# A helical minibinder against carbon monoxide dehydrogenase

The starting design is a 78-residue minibinder that lays its second and third helices, and the loop between them, against carbon monoxide dehydrogenase from Alphaproteobacteria.

Target: MAFKMDGESVLPAGRETVWANLNDPETLKACIPGCQELEQKENGGFSAVVKVKIGPVSATFKGSVDLTDLDPPSGYRIVGQGEGGAAGFARGGATVGLIEQEDGTLLRYDVDAVIGGRLAQLGGRLVNGVAKKLADEFFAKFAQLIEERHGTASV

Starting binder: MPLTPEQRKYFADLFDRFFDEYTKNIDLTPEERKRIKKILKKWFLEFVEALIEFDKDLELDEEDMRNIFKFLMYVYYN

This is the structural model for those sequences.
Amino acid sequence: MAFKMDGESVLPAGRETVWANLNDPETLKACIPGCQELEQKENGGFSAVVKVKIGPVSATFKGSVDLTDLDPPSGYRIVGQGEGGAAGFARGGATVGLIEQEDGTLLRYDVDAVIGGRLAQLGGRLVNGVAKKLADEFFAKFAQLIEERHGTASV
Amino acid sequence: MPLTPEQRKYFADLFDRFFDEYTKNIDLTPEERKRIKKILKKWFLEFVEALIEFDKDLELDEEDMRNIFKFLMYVYYN
């Protein structure tokens, strides 16, 4: 099943600060909902173990991504896959761009992936809705952490 | 937000219909049928409630509910 999703988030710091936190494994682990393990690979990419629970259903996904087209602090591309056993799998990538703004950074992302297994059986609408909400939760937490670490200390 | 009593009845009635439809050709004892129905119905209502709490803008039509039922049947047997 083809899966496409895009979105944006306004973040309360400059692009260099946003870039540094996006490449910090501890920050990513704190922001990814259900993240149990996250490690930076030798090539600069990431591997993670994430547990997702919706009602009575729980699945553990193991994923690995590589970063390409690095253009610090402006953007990069993510390419990778995740596997959740009987629940299914995802393969594909995302493009991330950071745009300087008056009061911070506009982050834009564009996901293009293939989803298979039993997750695809739920249908594109449900899968997209869950994925979008998880992304929103990530960026809400990410913005909160940036604000706590950087937003008020330099005034 | 928990499902309202009206929502629970609506989704429970949908479950009963899907369960009968998808199990009519499966060889189950009466005891197995009762036990499986009880467990899957609980899962179905909990899953739907969790989805609505997770994304309040999500509108679930009958096809979505059928897909949820089929997915939960798979999870139960695997």

The binder's second helix covers a target strand and loop at I54, P56 and V57, and reaches V130 and K133. Its loop and third helix follow the helical target surface from R118 to L126. All structures and binding effects here are computed, and none is measured.

## The hydrophobic center

Round 1. What follows from L to V at position 51 and N to G at position 67? The leucine rests on target I54, the asparagine on target L122.

Prediction: The pair is expected to hurt, and the model cannot place the binder with confidence. Both substitutions shorten a contacting side chain, and glycine may also loosen the helix.

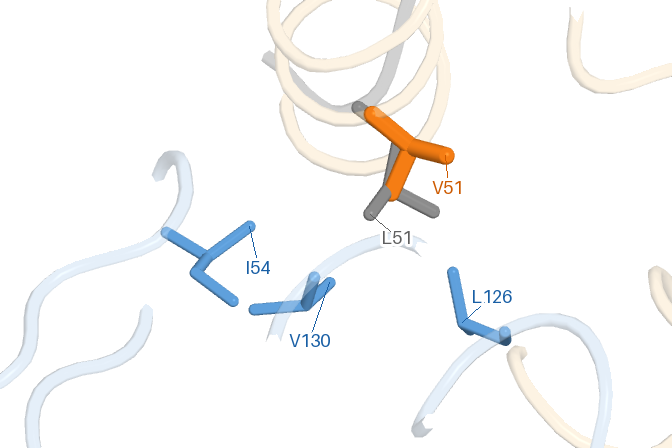
L to V at position 51 near target I54, L126 and V130, with the old side chain gray, the new one orange and target residues blue. Only one of the repeated predictions is pictured each time, with dashes for its possible hydrogen bonds; the text follows the consensus of the predictions, so the two can differ.

Round 2. How does I to F at position 68 fare, where isoleucine meets target L126?

Prediction: It is expected to reduce affinity sharply. No reliable pose emerges, but the site probably needs isoleucine's compact shape as well as its hydrophobicity.

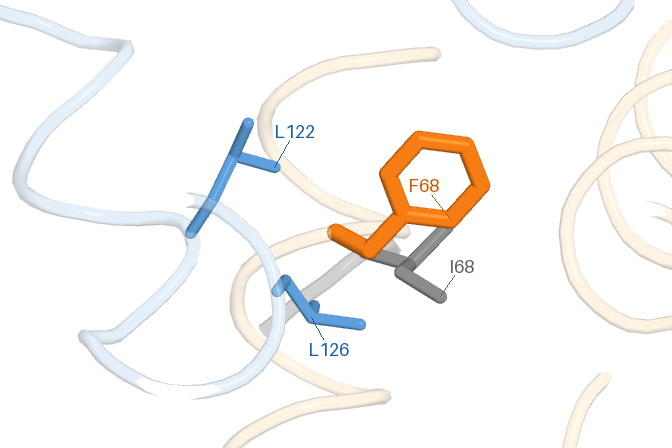
I to F at position 68, with target L122 and L126.

Round 3. What about F to L at position 71 with L to E at position 72? The phenylalanine lies against target V57, R118 and L122, while the leucine grazes V57.

Prediction: This variant is much less likely to bind, by the model, and its placement is uncertain. Shorter reach at 71 or a charge near the hydrophobic patch could be responsible.

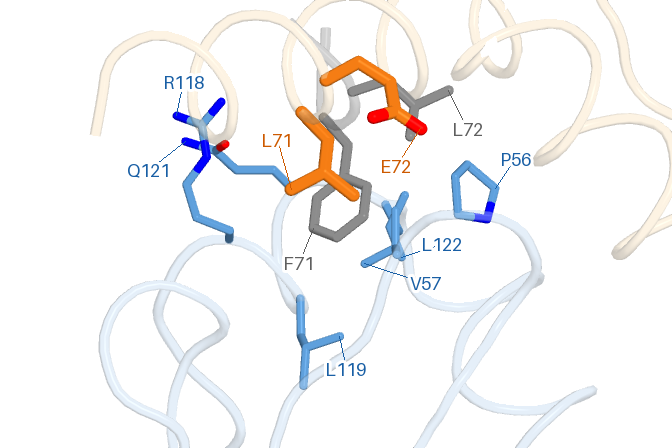
F to L at position 71 and L to E at position 72, near target V57, R118 and L122.

Round 4. What comes of L to N at position 51, E to D at position 59 and F to W at position 71? Binder L51 contacts target I54, E59 makes a backbone hydrogen bond to target R125, and F71 meets target V57, R118 and L122.

Prediction: The set is predicted to be very damaging, leaving no dependable pose. A polar group at 51 and a bulkier ring at 71 are both plausible causes.

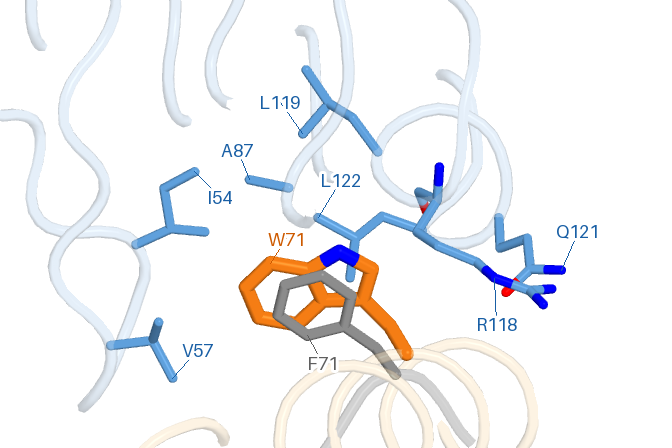
F to W at position 71, near target V57, R118 and L122.

## The connecting loop and the rim

Round 5. What happens with E to A at position 46 and E to M at position 59? The first glutamate leans on target P56, and the second bonds to target R125 through the backbone.

Prediction: Both together are tolerated, with little change, and the starting design remains the running best. Each contact survives, suggesting that neither needs an acidic side chain.

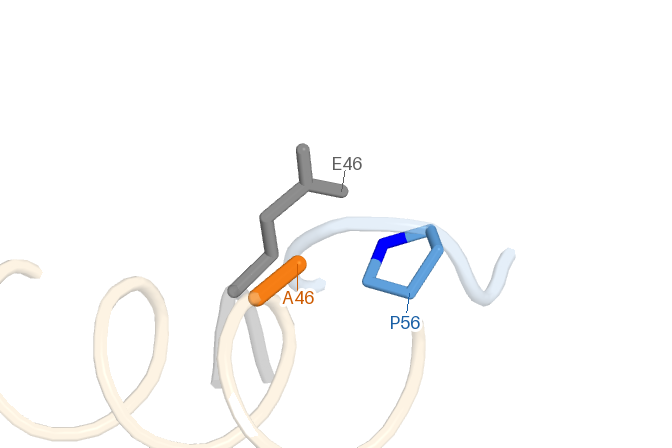
E to A at position 46, with target P56.

Round 6. And E to D at position 59 alone, at that same bond to target R125?

Prediction: Affinity is expected to stay about level, and the substitution is not kept. The backbone bond persists, so round 4's loss probably comes from its other substitutions.

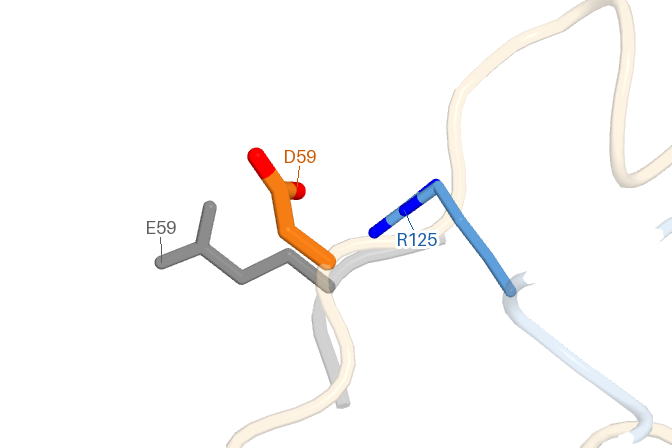
E to D at position 59, with target R125.

Round 7. What does L to G at position 58 do, given that this loop leucine sits against target L126?

Prediction: It is expected to hurt. The pose becomes uncertain, perhaps because glycine both removes a hydrophobic contact and makes the loop floppier.

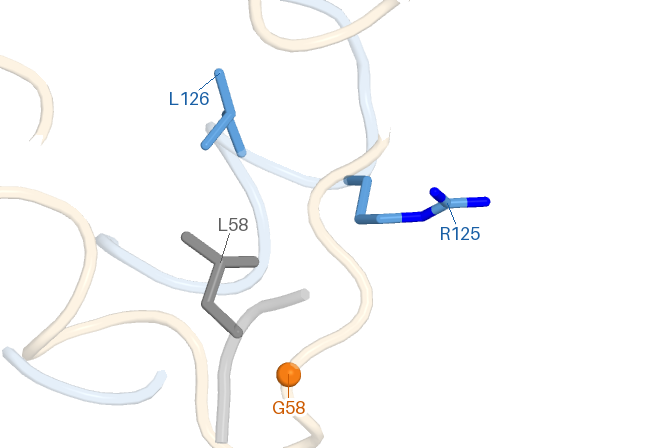
L to G at position 58, with target R125 and L126.

Round 8. How do M to S at position 1, E to M at position 46 and V to L at position 75 fare together? Only the glutamate has a consistent contact, with target P56.

Prediction: They are expected to enhance affinity, and all three enter the running best. Binder M46 stays on P56, L75 reaches target V57, and S1 remains out of contact. Extra hydrophobic coverage may explain the gain, though no substitution is isolated.

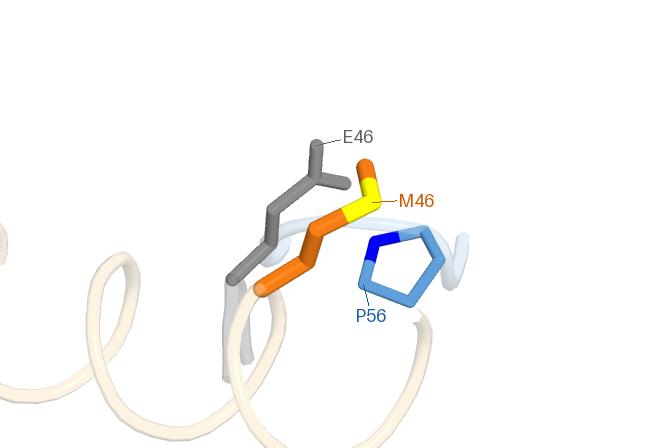
E to M at position 46, with target P56.

## Along the target's helical face

Round 9. What follows from F to M at position 54 and Y to D at position 74? The phenylalanine touches target V130, K133 and L134, and the tyrosine touches target R118.

Prediction: The pair is predicted to be advantageous and is carried forward. Binder M54 keeps V130 and K133 and trades L134 for target I54. Binder D74 stays against R118, joined by N78. A flexible hydrophobic chain and an acid beside arginine could each contribute.

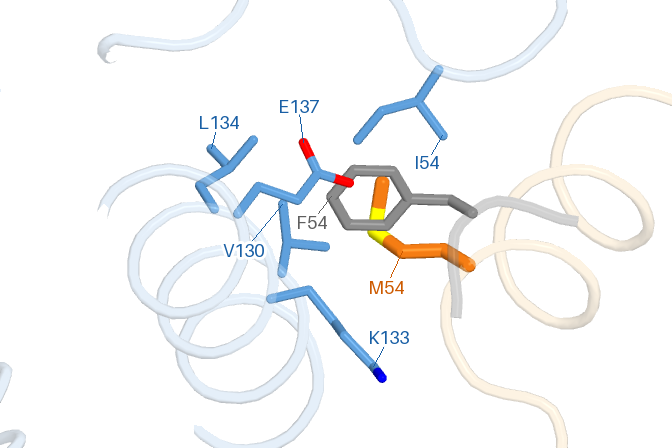
F to M at position 54, near target I54, V130, K133 and L134.

Round 10. What about M to Y at position 54, F to D at position 71 and D to N at position 74? Binder M54 meets target I54, V130 and K133, F71 meets target V57, R118 and L122, and D74 meets R118.

Prediction: Binding is far less likely, by the model, which finds no convincing pose. Burying aspartate beside V57 and L122 is a likely cost, though the other substitutions may add to it.

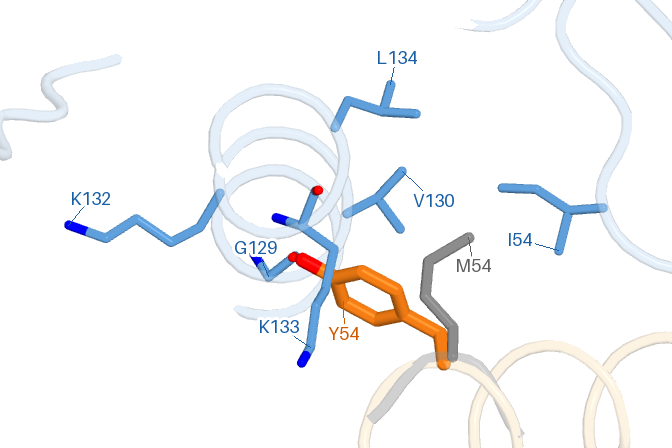
M to Y at position 54, laid onto the earlier design's pose, near target I54, V130 and K133.

Round 11. What is the effect of D to S at position 64, where aspartate forms a salt bridge with target R125?

Prediction: The substitution is expected to reduce affinity. Serine only brushes R125, and binder E59 loses its backbone bond there. Binder F47 also leaves target L122, and L75 leaves target R118. The salt bridge appears to steady the wider interface.

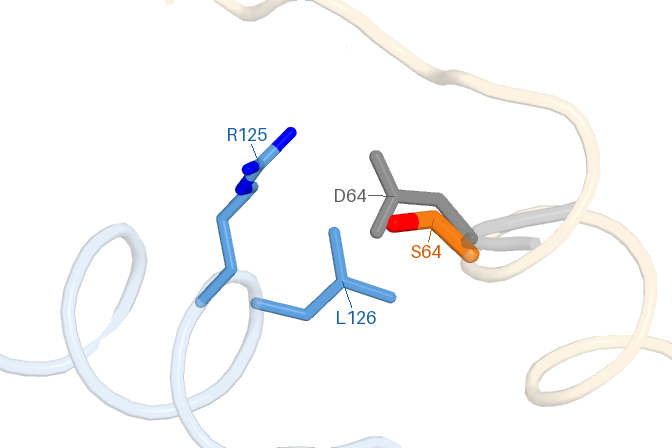
D to S at position 64, with target R125 and L126.

Round 12. How do M to Y at position 54 and L to M at position 58 fare? The methionine contacts target I54, V130 and K133, while the leucine now just skims target L126.

Prediction: Together they are expected to hurt. Binder Y54 gives up target I54, extends to L134 and E137, and hydrogen-bonds to the L134 backbone. Binder M58 meets target L126 and G129. However, binder F47 loses target L122 and N78 loses R118, so the new contacts may come at the cost of the overall fit.

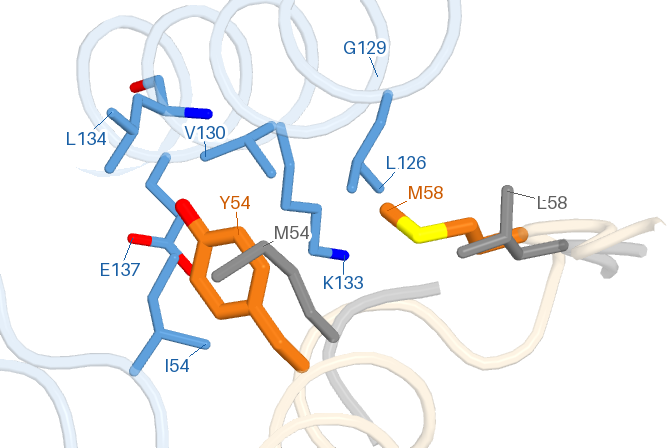
M to Y at position 54 and L to M at position 58, near target I54, L126, G129, L134 and E137.

Round 13. What comes of A to S at position 50, M to I at position 54 and L to E at position 60? The alanine touches target I54, the methionine target I54, V130 and K133, and the leucine lightly touches target R125 and L126.

Prediction: This combination is predicted to be highly damaging. The serine adds a hydrogen bond to the target G55 backbone, the isoleucine swaps target I54 for G129, and the glutamate has no lasting contact. Binder L58 gains target L126, but E59 loses R125 and N78 loses R118, suggesting a less favorable seating.

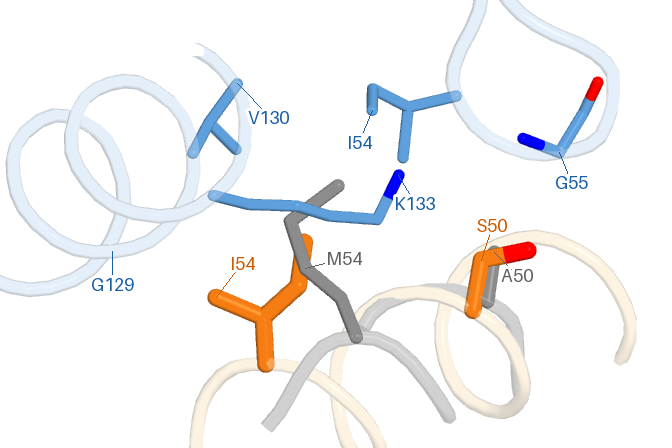
M to I at position 54 and A to S at position 50, with the old binder laid onto the new pose, near target I54, G55 and G129.

Round 14. What about E to K at position 59 and K to R at position 70? The glutamate has its backbone bond to target R125, and the lysine grazes target Q121.

Prediction: The pair is expected to make little difference and is not kept. Both contacts persist despite the charge reversal at 59, as suits a bond made by the backbone.

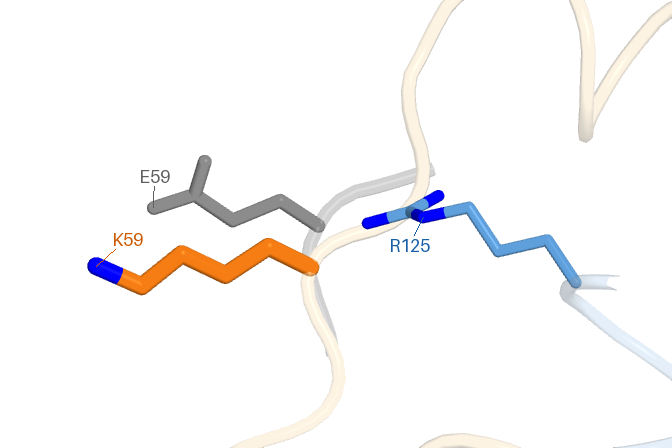
E to K at position 59, with target R125.

## Around target L122 and L126

Round 15. What happens with L to K at position 14 and F to M at position 71? The leucine has no regular target contact, while the phenylalanine meets target V57, R118 and L122.

Prediction: The pair is expected to help and joins the running best. Binder K14 stays off the target, while M71 keeps the ring's partners and adds target Q121. Binder N67 gains a hydrogen bond to the L122 backbone, M46 reaches target G55, and D74 shifts from R118 to Q121. Binder L75 loses V57 and N78 loses R118. Unbranched methionine may settle here more easily than a ring, though K14 could contribute.

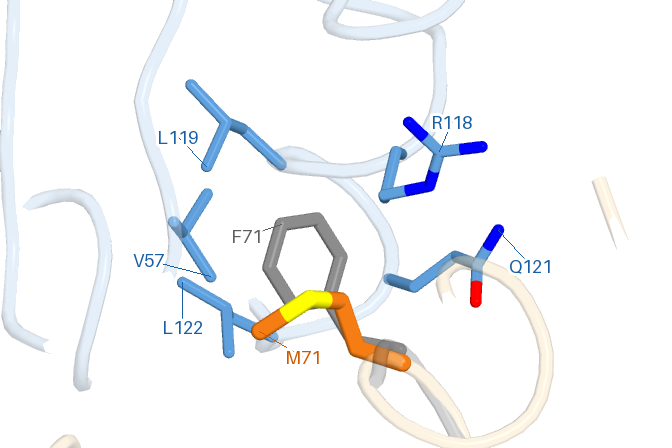
F to M at position 71, near target V57, R118, Q121 and L122.

Round 16. How does L to P at position 60 fare, where leucine only brushes target L126?

Prediction: The variant is more likely to bind, by the model, and becomes the running best. Proline itself just grazes target R125. Around it, binder D57 gains a backbone bond to R125, L51 reaches target L126 and L58 reaches target G129, while D55 loses target K133. Proline probably stiffens the loop in a useful shape.

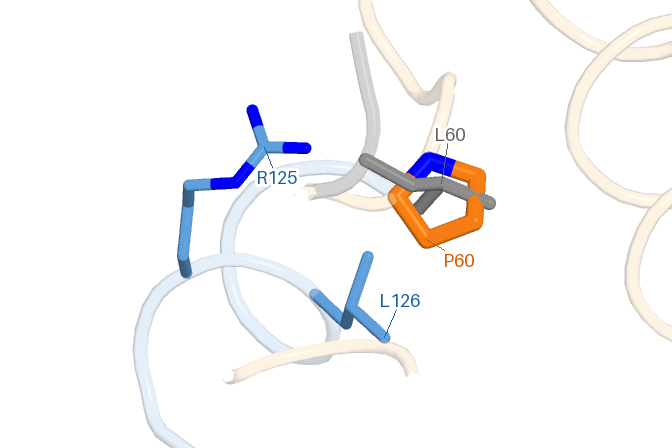
L to P at position 60, with target R125 and L126.

Round 17. What follows from N to P at position 67 and I to M at position 68? The asparagine rests on target L122 and bonds to its backbone, and the isoleucine contacts target L126.

Prediction: The pair is expected to reduce affinity greatly. Proline makes only slight contact with target Q121 and L122, without the bond, and may distort the helix. Methionine meets L122 instead of L126, and binder L51 loses target I54.

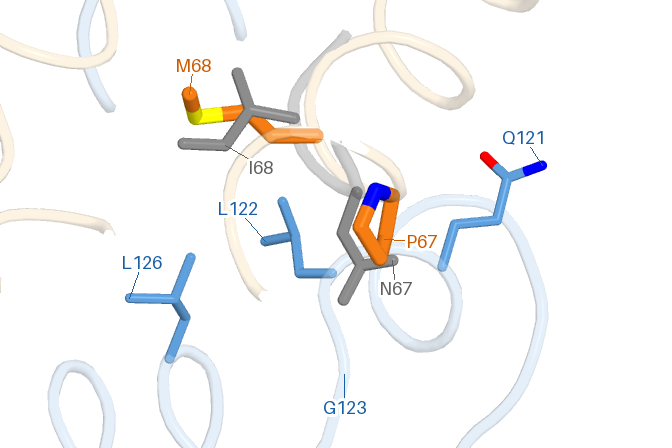
N to P at position 67 and I to M at position 68, near target Q121, L122 and L126.

Round 18. What about A to S at position 50, L to T at position 51 and M to Q at position 54? The alanine touches target I54, the leucine target I54 and L126, and the methionine target V130 and K133.

Prediction: These are predicted to be severely damaging. The serine moves to target G55, the threonine hardly reaches L126, and the glutamine retains only a backbone bond to K133. Binder L58 also loses V130. Polar side chains seem poorly suited to this hydrophobic patch.

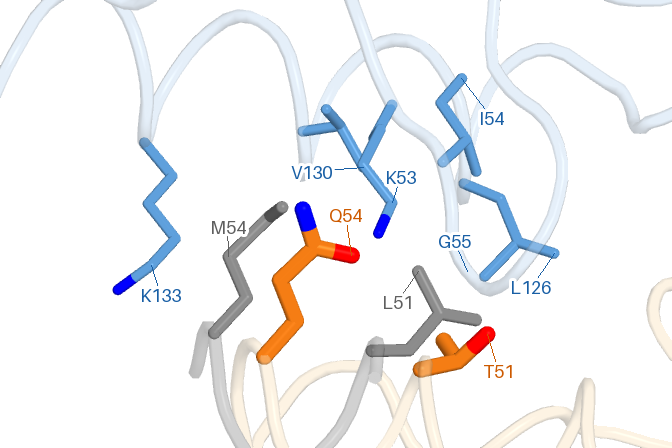
M to Q at position 54 and L to T at position 51, near target I54, L126, V130 and K133.

## What this target wants

The best design overall comes from round 16 and carries the substitutions of rounds 8, 9, 15 and 16. It is predicted to bind far better than the start, with a confidently modelled interface.

Final binder: SPLTPEQRKYFADKFDRFFDEYTKNIDLTPEERKRIKKILKKWFLMFVEALIEMDKDLEPDEEDMRNIFKMLMDLYYN

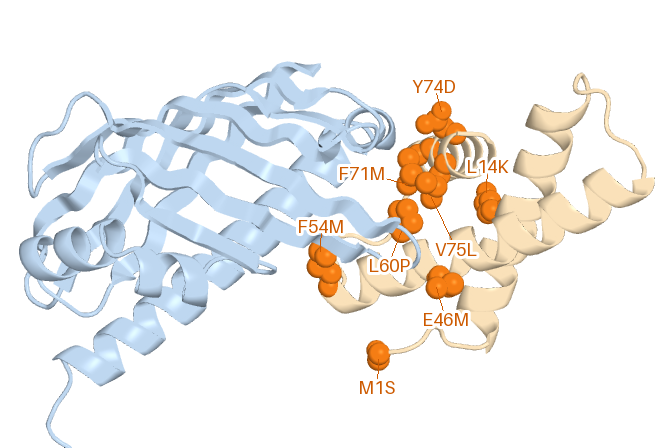
The whole final complex, with the target pale blue, the binder pale orange and side chains that differ from the start as orange spheres.

The predictions favor a hydrophobic center. Binder W43, M46, F47, A50 and L51 cover the target's I54 to V57 stretch, I68 meets target L126, and L58 lies on target G129 and V130. Flexible methionines appear to suit position 54, beside target V130 and K133, and position 71, beside target V57 and L122, although each arrives with another substitution.

Around that center, the predictions favor acids facing the target's arginines, with binder D64 bridging to R125 and D74 to R118, and an asparagine at 67 bonding to the target L122 backbone. In the binder's loop, proline at 60 is favored, while position 59 accepts varied side chains.

They argue against phenylalanine at 68, glycine at 58 and losing the acid at 64. With less certainty, since these come in combinations, they also argue against polar residues at 50, 51, 54 or 71, and glycine or proline at 67.